# Tuning an antibody Fv against a GIY-YIG domain protein

The starting design is an antibody Fv whose heavy chain (HC) and light chain (LC) sit against strands and neighbouring helices of a bacterial GIY-YIG domain-containing protein.

Target: MDKHYVYILKCKDNSLYTGWTTDIEKRLKAHNSGKGAKYTKSRKPVELVYKEEFDNKSDALRREAAIKSLTRKQKLALINKH

Starting design: VH: QVQLQQSGPRLVRPSQTLSLTCAISGDSISKVVNSWSWIRQSPSRGLEWLGRTYLRSPWLNDYAVSVKSRITVNPDTSRNQFTLQLNSVTPEDTALYYCARFNNIHDYFDIWGQGTLVTVSS VL: QSALTQPASVSGSPGQSITISCTGTSSEIGENNAISWYQQHPDKAPKVLLYEVSKRPSGVSSRFSGSKSGNTASLTISGLQAEDQADYHCSSRVTFDYVVFGGGTKLTVL

Modelled complex:
């Protein structure tokens, strides 16, 4: 059963980055080596602070887009919920 | 309210293993925003961070260099608790031991256990 | 792993302001905003007063303030009260996988 994750990272500058992956550990290594995304490349190191799991890619991508549209305050509220 | 409740023996002989447990109520050990630490305090060393466990699928650990060869911190998700195991103790390991929750967003220890004074003596 | 440097003790009279310093390296303090302060009364666990240099968690009195200049972070307590008599510890998250504390400061309220 393939799992899909939507995640939020805290960057060195305290900004929040939202992404999607099937393998959180591998994706974090890529971000911290400078090979993950343009946004995080200049903001290393990054740390996982939130994840949501999905059984299919379409739901994960729709959720990623929704989370990316949130303000910082809204993202922090999401992270502190459960 | 979130609480950390510590348990474990208070007297350990030199060369033995110090083992402590920290039970979490009011929160889940599996929240990725938090990490779960052990900190000790002595008159000569003050507060000393020992190490942590945290979830990134799988569970990972980081340990202070001073104890890295002797320490293990393990999560127990089914009991919502985590443990400290410190091997080969000496009298210099006599200290007041705390477990604490670390908030990785704001970078501080926001919840502490009550403390367990462990004496290492022959 | 060296502790951050704090004065061993400070004292003040009720109503006065006092400042406790916490000095480290540029990676520990100067270029790092992951700095927190803890109050510890006798026989009690530490309790957070400040995080991110100067921010207060909910429920912490505005009498506690923080700042940083160069490689020194400072905790200031204004309007000193008898219950402020305690030990005070600074801390820095130096890397994602390493935290350091100061040696601690005993505050005496005269």
């Amino acid at each position: 059963m393939d799992k899909h994750y939507v995640y939020i990272l805290k960057c060195k500058d305290n900004s929040l980055y939202t992404g999607w992956t099937t393998d959180i550990e591998k994706r974090l290594k890529a971000h911290n080596s400078g090979k993950g995304a343009k946004y995080t490349k200049s903001r290393k190191p990054v740390e996982l602070v939130y994840k949501e799991e999905f059984d299919n890619k379409s739901d994960a991508l729709r959720r990623e887009a929704a989370i990316k549209s949130l303000t910082r305050k809204q993202k922090l509220a999401l992270i502190n919920k459960h | 309210q979130v609480q950390l409740q510590q348990s474990g023996p208070r007297l350990v002989r030199p060369s033995q293993t110090l083992s402590l447990t920290c039970a979490i109520s009011g929160d889940s050990i599996s929240k990725v925003v938090n990490s779960w630490s052990w900190i000790r305090q002595s008159p000569s060393r003050g507060l000393e961070w020992l190490g942590r466990t945290y979830l990134r699928s799988p569970w990972l650990n980081d340990y202070a260099v001073s104890v890295k060869s002797r320490i293990t911190v393990n999560p127990d998700t089914s009991r919502n608790q985590f443990t400290l195991q410190l091997n080969s103790v000496t009298p210099e390991d006599t200290a007041l031991y705390y477990c604490a929750r670390f908030n990785n967003i704001h970078d501080y220890f926001d919840i502490w256990g009550q403390g367990t004074l462990v004496t290492v003596s022959s | 792993q060296s502790a951050l440097t704090q004065p061993a003790s400070v004292s003040g009279s009720p109503g006065q302001s006092i400042t406790i310093s916490c000095t480290g390296t540029s990676s520990e303090i100067g270029e790092n905003n992951a700095i927190s302060w803890y109050q510890q009364h006798p026989d009690k666990a530490p309790k957070v007063l400040l995080y991110e240099v100067s921010k207060r968690p909910s429920g912490v009195s505005s009498r506690f303030s923080g700042s940083k200049s160069g490689n020194t972070a400072s905790l200031t307590i204004s309007g000193l009260q008898a219950e402020d008599q305690a030990d005070y510890h600074c801390s820095s998250r130096v890397t994602f996988d390493y935290v350091v504390f100061g040696g601690g400061t005993k505050l005496t309220v005269l």

Numbering runs sequentially along each chain, without an antibody scheme. The HC loops cover a largely nonpolar surface that includes target Leu28, Leu48, Val49 and Ile79. Beside it, target Glu47 forms salt bridges with HC Arg52 and LC Arg93, and target Lys10 pairs with HC Asp107.

All structures and outcomes here are computed predictions, untested by experiment. Each mutant is compared with the template, meaning the best design so far.

## Around target Glu47 and Leu48

Q: Suppose you are considering ordering the HC R56Q mutant. Should it bind better or worse than the template?

A: Worse; predicted binding drops. HC Arg56, in CDR-H2, lies against target Leu28 and Leu48. Glutamine is shorter and uncharged, so this template may depend on arginine's reach or charge. The mutant has no reliable pose with which to check that idea.

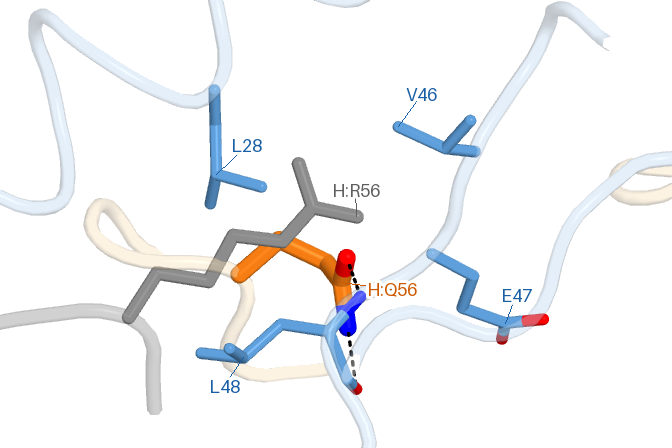
HC R56Q beside target Leu28, Glu47 and Leu48, with the old side chain gray, the new one orange and target residues blue. The close-ups each come from a single predicted structure, whose polar contacts are dashed; a bond that most other predictions lack is treated as absent in the text.

Q: How would binding shift if the binder took on LC R93S?

A: It is expected to weaken. LC Arg93, in CDR-L3, pairs with target Glu47 but also sits near the positive target Lys10. Serine's placement is uncertain, but losing the salt bridge plausibly costs more than easing the repulsion returns.

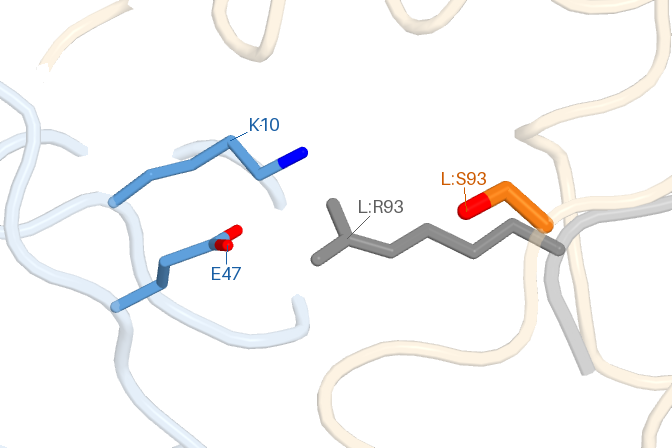
LC R93S laid onto the template's pose, with target Lys10 and Glu47.

Q: True or false: LC F96Q strengthens binding.

A: False; modelled binding gets weaker. LC Phe96, also in CDR-L3, rests on Pro45 in a target loop. Aromatic faces stack well on proline rings, and a flexible, polar glutamine may be a poor substitute, although its own contacts are unresolved.

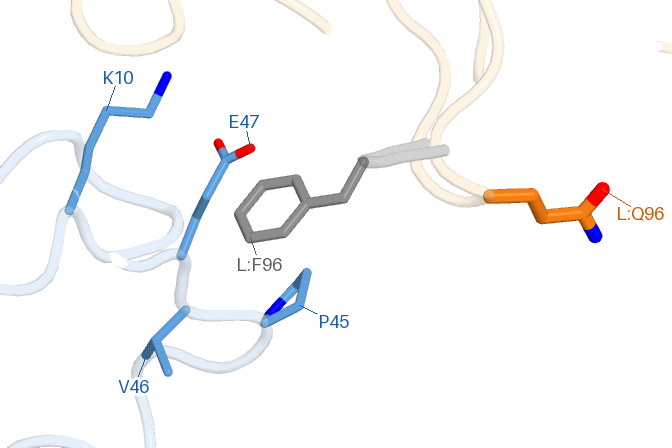
LC F96Q overlaid on the template's pose near target Pro45, Val46 and Glu47.

Q: Would you keep the HC N104H mutant or drop it?

A: Drop it; predicted binding suffers. HC Asn104, in CDR-H3, makes a backbone hydrogen bond to target Lys10 and leans on target Glu47. Histidine has the same backbone atoms, so its bulkier ring is the likelier problem, but the mutant cannot be placed well enough to tell.

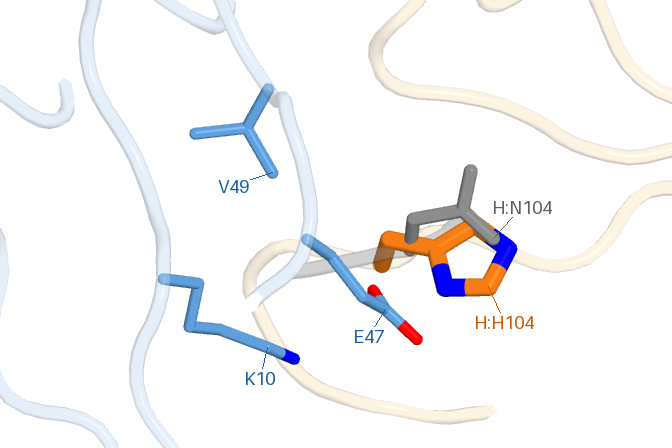
HC N104H with target Lys10, Glu47 and Val49.

Q: Does HC R52N make for better or worse binding than the template?

A: Worse; computed binding falls. HC Arg52 reaches from CDR-H2 to form a salt bridge with target Glu47. No clear pose emerges with asparagine, which is short and neutral. Together with LC R93S, this suggests that the target glutamate favors long, positive partners.

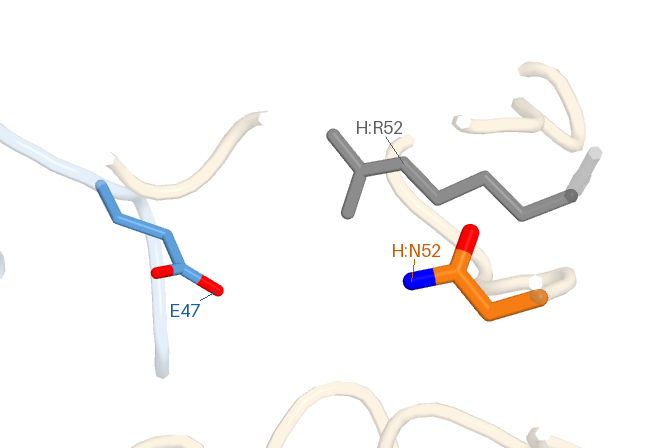
HC R52N with target Glu47.

## Target Val49 and its surroundings

Q: What happens to binding with HC V32M and LC F96K together?

A: It is predicted to weaken. HC Val32, in CDR-H1, fits against the target strand from Leu48 to Lys51, while LC Phe96 covers target Pro45. Methionine may be too long, and lysine gives up the aromatic face. With both changed and the pose uncertain, neither edit can take the blame alone.

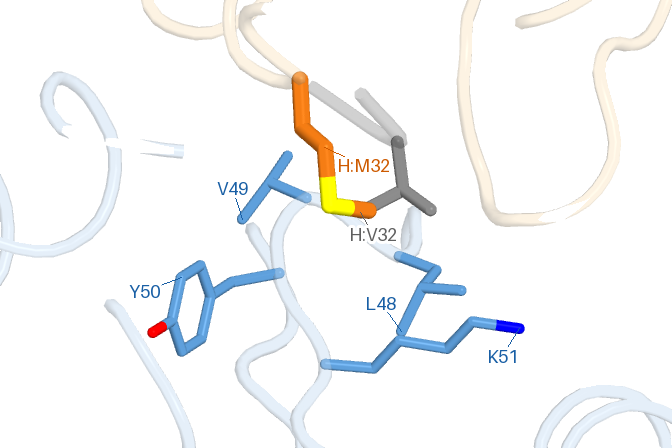
HC V32M beside target Leu48, Val49, Tyr50 and Lys51.

Q: True or false: HC V33L improves binding.

A: False; binding weakens in the prediction. HC Val33 touches target Val49 and Ile79, spanning a strand and a helix. Leucine is also nonpolar, but it branches farther from the backbone. Its contacts cannot be assigned, so a shape mismatch is only an inference.

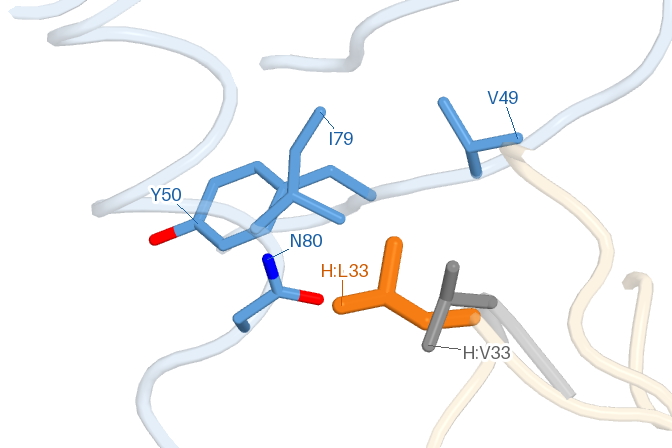
HC V33L laid onto the template's pose, with target Val49, Tyr50, Ile79 and Asn80.

Q: Would you keep or drop a mutant combining HC R56Y and HC I105F?

A: Drop it; modelled binding suffers. HC Ile105 nestles against target Val49, Leu76 and Ile79 and makes a backbone hydrogen bond to target Lys10, while HC Arg56 meets target Leu28 and Leu48. Either new ring might crowd its site, but the mutant lacks a dependable pose and the effects cannot be separated.

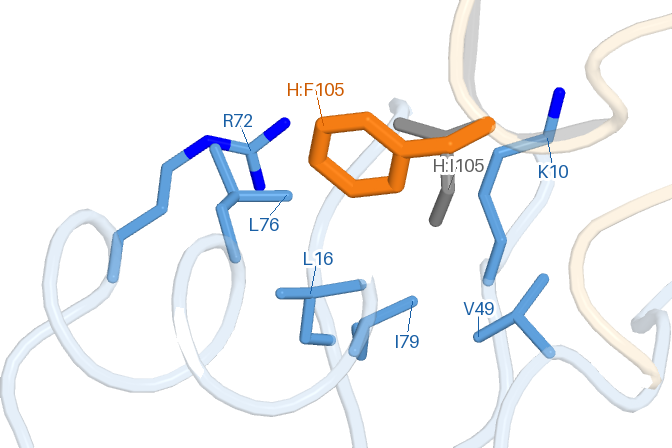
HC I105F overlaid on the template's pose among target Lys10, Val49, Leu76 and Ile79.

Q: If you ordered HC V32E, should you expect better or worse binding?

A: Worse; predicted binding drops. Glutamate's position is unresolved, but it replaces a valine lying along target Leu48 to Lys51. Burying a charge there would probably cost more than the target lysine could repay. Both replacements of HC Val32 so far are also longer than valine, so size may matter too.

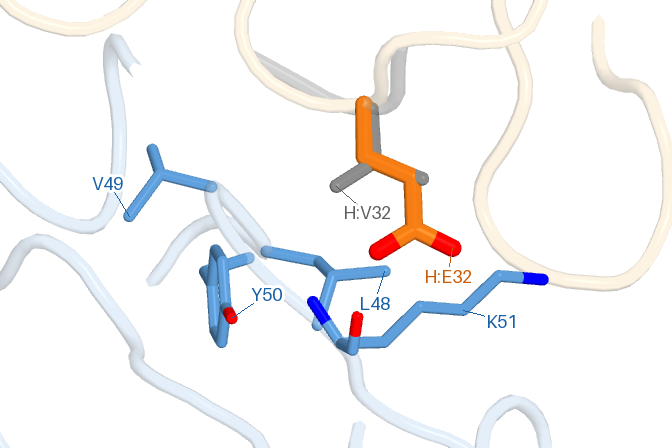
HC V32E laid onto the template's pose beside target Leu48, Val49, Tyr50 and Lys51.

## CDR-H2 and the helix at target Ile24

Q: How would HC S57Y shift binding?

A: It is expected to strengthen, and this mutant becomes the template. HC Ser57 offers only a hydrogen bond to target Lys51. Tyrosine also makes that bond and lays its ring against target Ile24, Leu48 and Lys51. The added packing seems to outweigh HC Val32 losing touch with target Lys51.

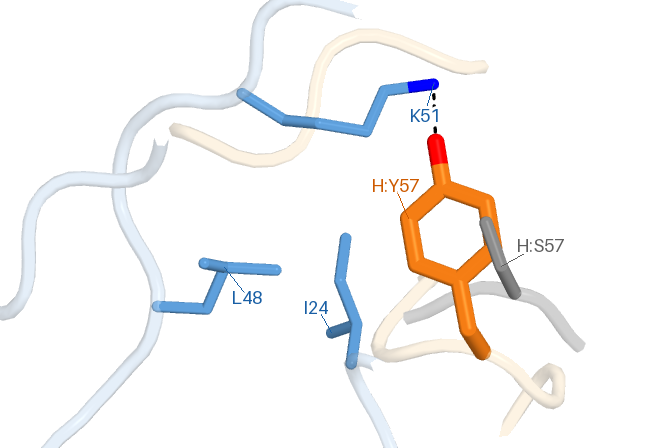
HC S57Y with target Ile24, Leu48 and Lys51.

Q: True or false: HC R56M with HC Y57K strengthens binding.

A: False; predicted binding gets far weaker. In this template, HC Arg56 supplements its packing with a salt bridge to target Glu47 and a hydrogen bond to the backbone of target Leu48. Methionine's side chain can supply neither, while lysine removes the ring of HC Tyr57 and could repel target Lys51. No trustworthy pose shows which matters more.

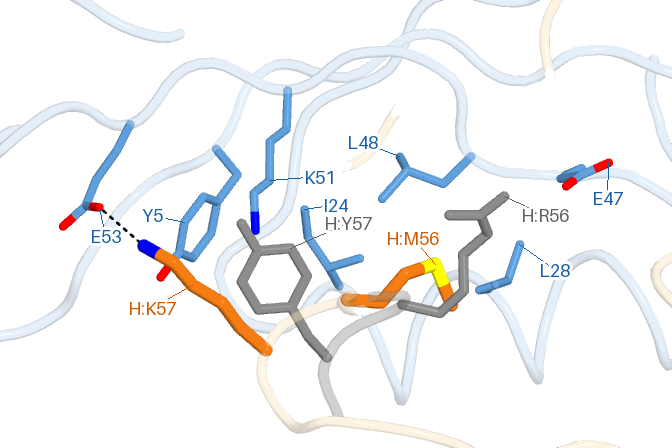
HC R56M and HC Y57K near target Ile24, Leu28, Glu47, Leu48 and Lys51.

Q: Is HC Y57A with HC P58I a mutant to keep or to drop?

A: Drop it; computed binding suffers badly. Alanine is too small to reproduce the packing of HC Tyr57 and has no hydroxyl for target Lys51. Replacing HC Pro58, which touches target Glu25, might also loosen the loop. The new arrangement is unclear, and either edit could contribute.

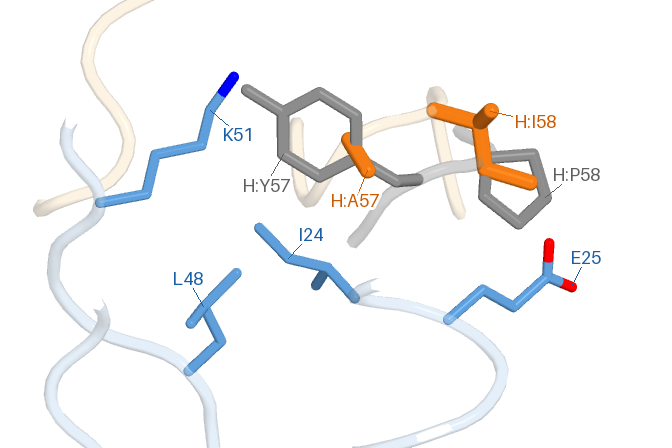
HC Y57A and HC P58I with target Ile24, Glu25, Leu48 and Lys51.

Q: Should HC Y57H bind better or worse than the template?

A: Far worse; predicted binding drops sharply. Histidine is aromatic, but smaller and more polar than tyrosine, and the mutant finds no convincing pose. A ring alone apparently does not suffice: covering target Ile24 and Leu48 may take tyrosine's size and nonpolar surface.

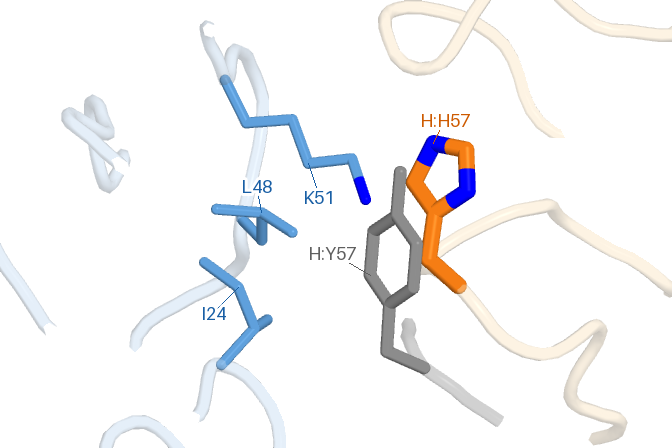
HC Y57H beside target Ile24, Leu48 and Lys51.

Q: How would binding shift if the current template took on HC R56Q?

A: It is predicted to strengthen, so the edit joins HC S57Y in the template. Glutamine gives up the salt bridge to target Glu47 and the contact with target Leu28, but lies against target Glu47 and Leu48 and keeps the hydrogen bond to the latter's backbone. Elsewhere, HC Tyr57 reaches target Glu25, HC Asn103 hydrogen-bonds to target Asn80, and HC Ile105 trades its backbone bond to target Lys10 for packing.

The same edit is unfavorable beside HC Ser57. Perhaps tyrosine anchors the loop well enough for a shorter neighbour to settle usefully. An edit's value can depend on the residue next door.

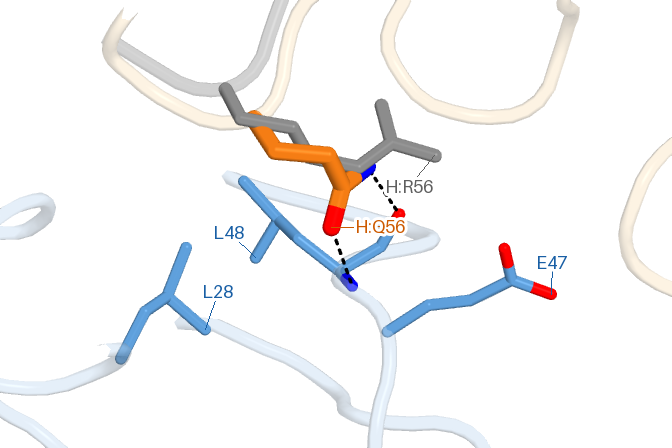
HC R56Q with target Leu28, Glu47 and Leu48.

## CDR-H1 and the helix at target Ile79

Q: True or false: HC V33I strengthens binding.

A: False; predicted binding is essentially unchanged, and the template keeps valine. Isoleucine holds on to target Ile79 and exchanges target Val49 for Asn80. HC Arg52 regains a salt bridge to target Glu47 that this template lacks, and HC Ile105 recovers its backbone bond to target Lys10. Against that, HC Gln56 leaves target Glu47 and HC Asn103 loses its bond to target Asn80.

Unlike leucine, isoleucine shares valine's branching next to the backbone. That may explain why it is tolerated, although the two edits are made on different templates.

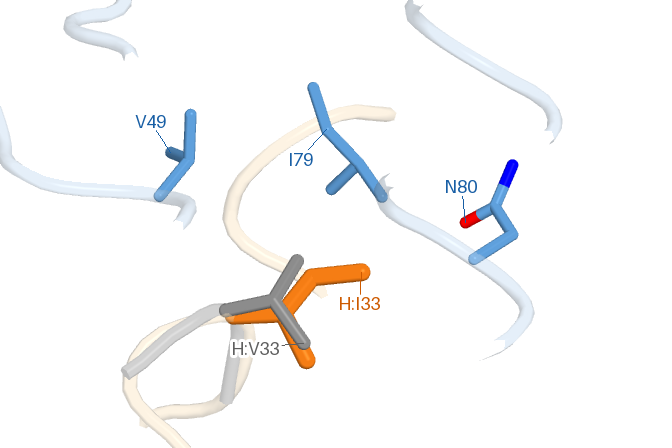
HC V33I with target Val49, Ile79 and Asn80.

Q: Would you keep or drop HC K31R combined with HC P58R?

A: Keep it; modelled binding improves, and both edits enter the template. HC Lys31 simply rests on target His82, whereas arginine also hydrogen-bonds to the backbone of target Ile79 and Asn80. Its guanidinium group suits the carbonyls exposed at a helix end. HC Arg58 loses proline's contact with target Glu25 and finds no lasting partner.

Meanwhile, HC Arg52 pairs again with target Glu47, and packing is lost between HC Val33 and target Val49, HC Gln56 and target Glu47, and HC Tyr57 and target Leu48. The new hydrogen bonds are a plausible benefit, but no mutant isolates either edit.

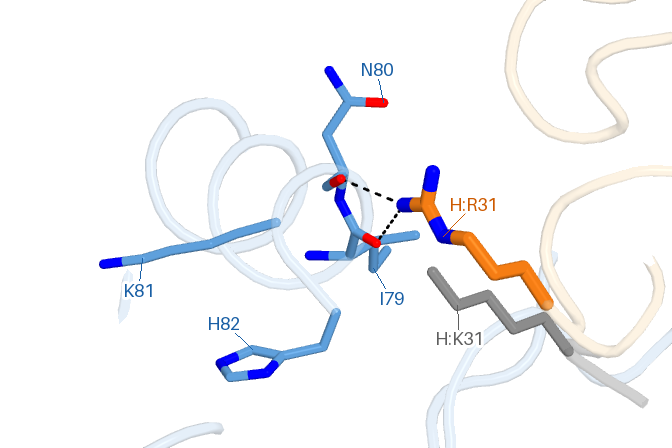
HC K31R beside target Ile79, Asn80, Lys81 and His82.

## The interface as a whole

The best design carries HC K31R, R56Q, S57Y and P58R, with the LC unchanged. It is predicted to bind far better than the start, though confidence in its modelled interface is only moderate.

Final design: VH: QVQLQQSGPRLVRPSQTLSLTCAISGDSISRVVNSWSWIRQSPSRGLEWLGRTYLQYRWLNDYAVSVKSRITVNPDTSRNQFTLQLNSVTPEDTALYYCARFNNIHDYFDIWGQGTLVTVSS VL: QSALTQPASVSGSPGQSITISCTGTSSEIGENNAISWYQQHPDKAPKVLLYEVSKRPSGVSSRFSGSKSGNTASLTISGLQAEDQADYHCSSRVTFDYVVFGGGTKLTVL

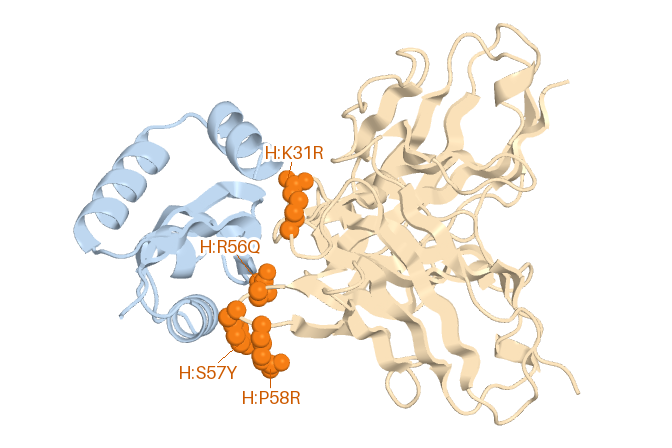
The whole final complex, with the target pale blue, the binder pale orange and side chains that differ from the start as orange spheres.

Around the target's charged pair, the predictions favor arginines at HC 52 and LC 93 for target Glu47. HC Asp107, never varied, pairs with target Lys10. Nearby, they favor a compact asparagine at HC 104 and an aromatic ring at LC 96, which in the final model covers target Pro45 to Glu47 as well as Lys10 and Lys12.

Over target Leu48, Val49 and Ile79, they favor nonpolar side chains branched near the backbone: valine at HC 32, valine or isoleucine at HC 33 and, less certainly, isoleucine at HC 105. At one edge, they favor tyrosine at HC 57, which ends up against target Ile24, Glu25 and Leu28, with HC Gln56 bonding to the backbone of target Leu48. At the other, HC Arg31 meets the helix end, an edit supported only together with HC Arg58.

The predictions argue against removing the arginines at HC 52 and LC 93, putting a long or charged side chain at HC 32, using leucine at HC 33, or swapping the rings at HC 57 and LC 96 for smaller or more polar groups. They favor glutamine at HC 56 only once the neighbouring tyrosine is in place.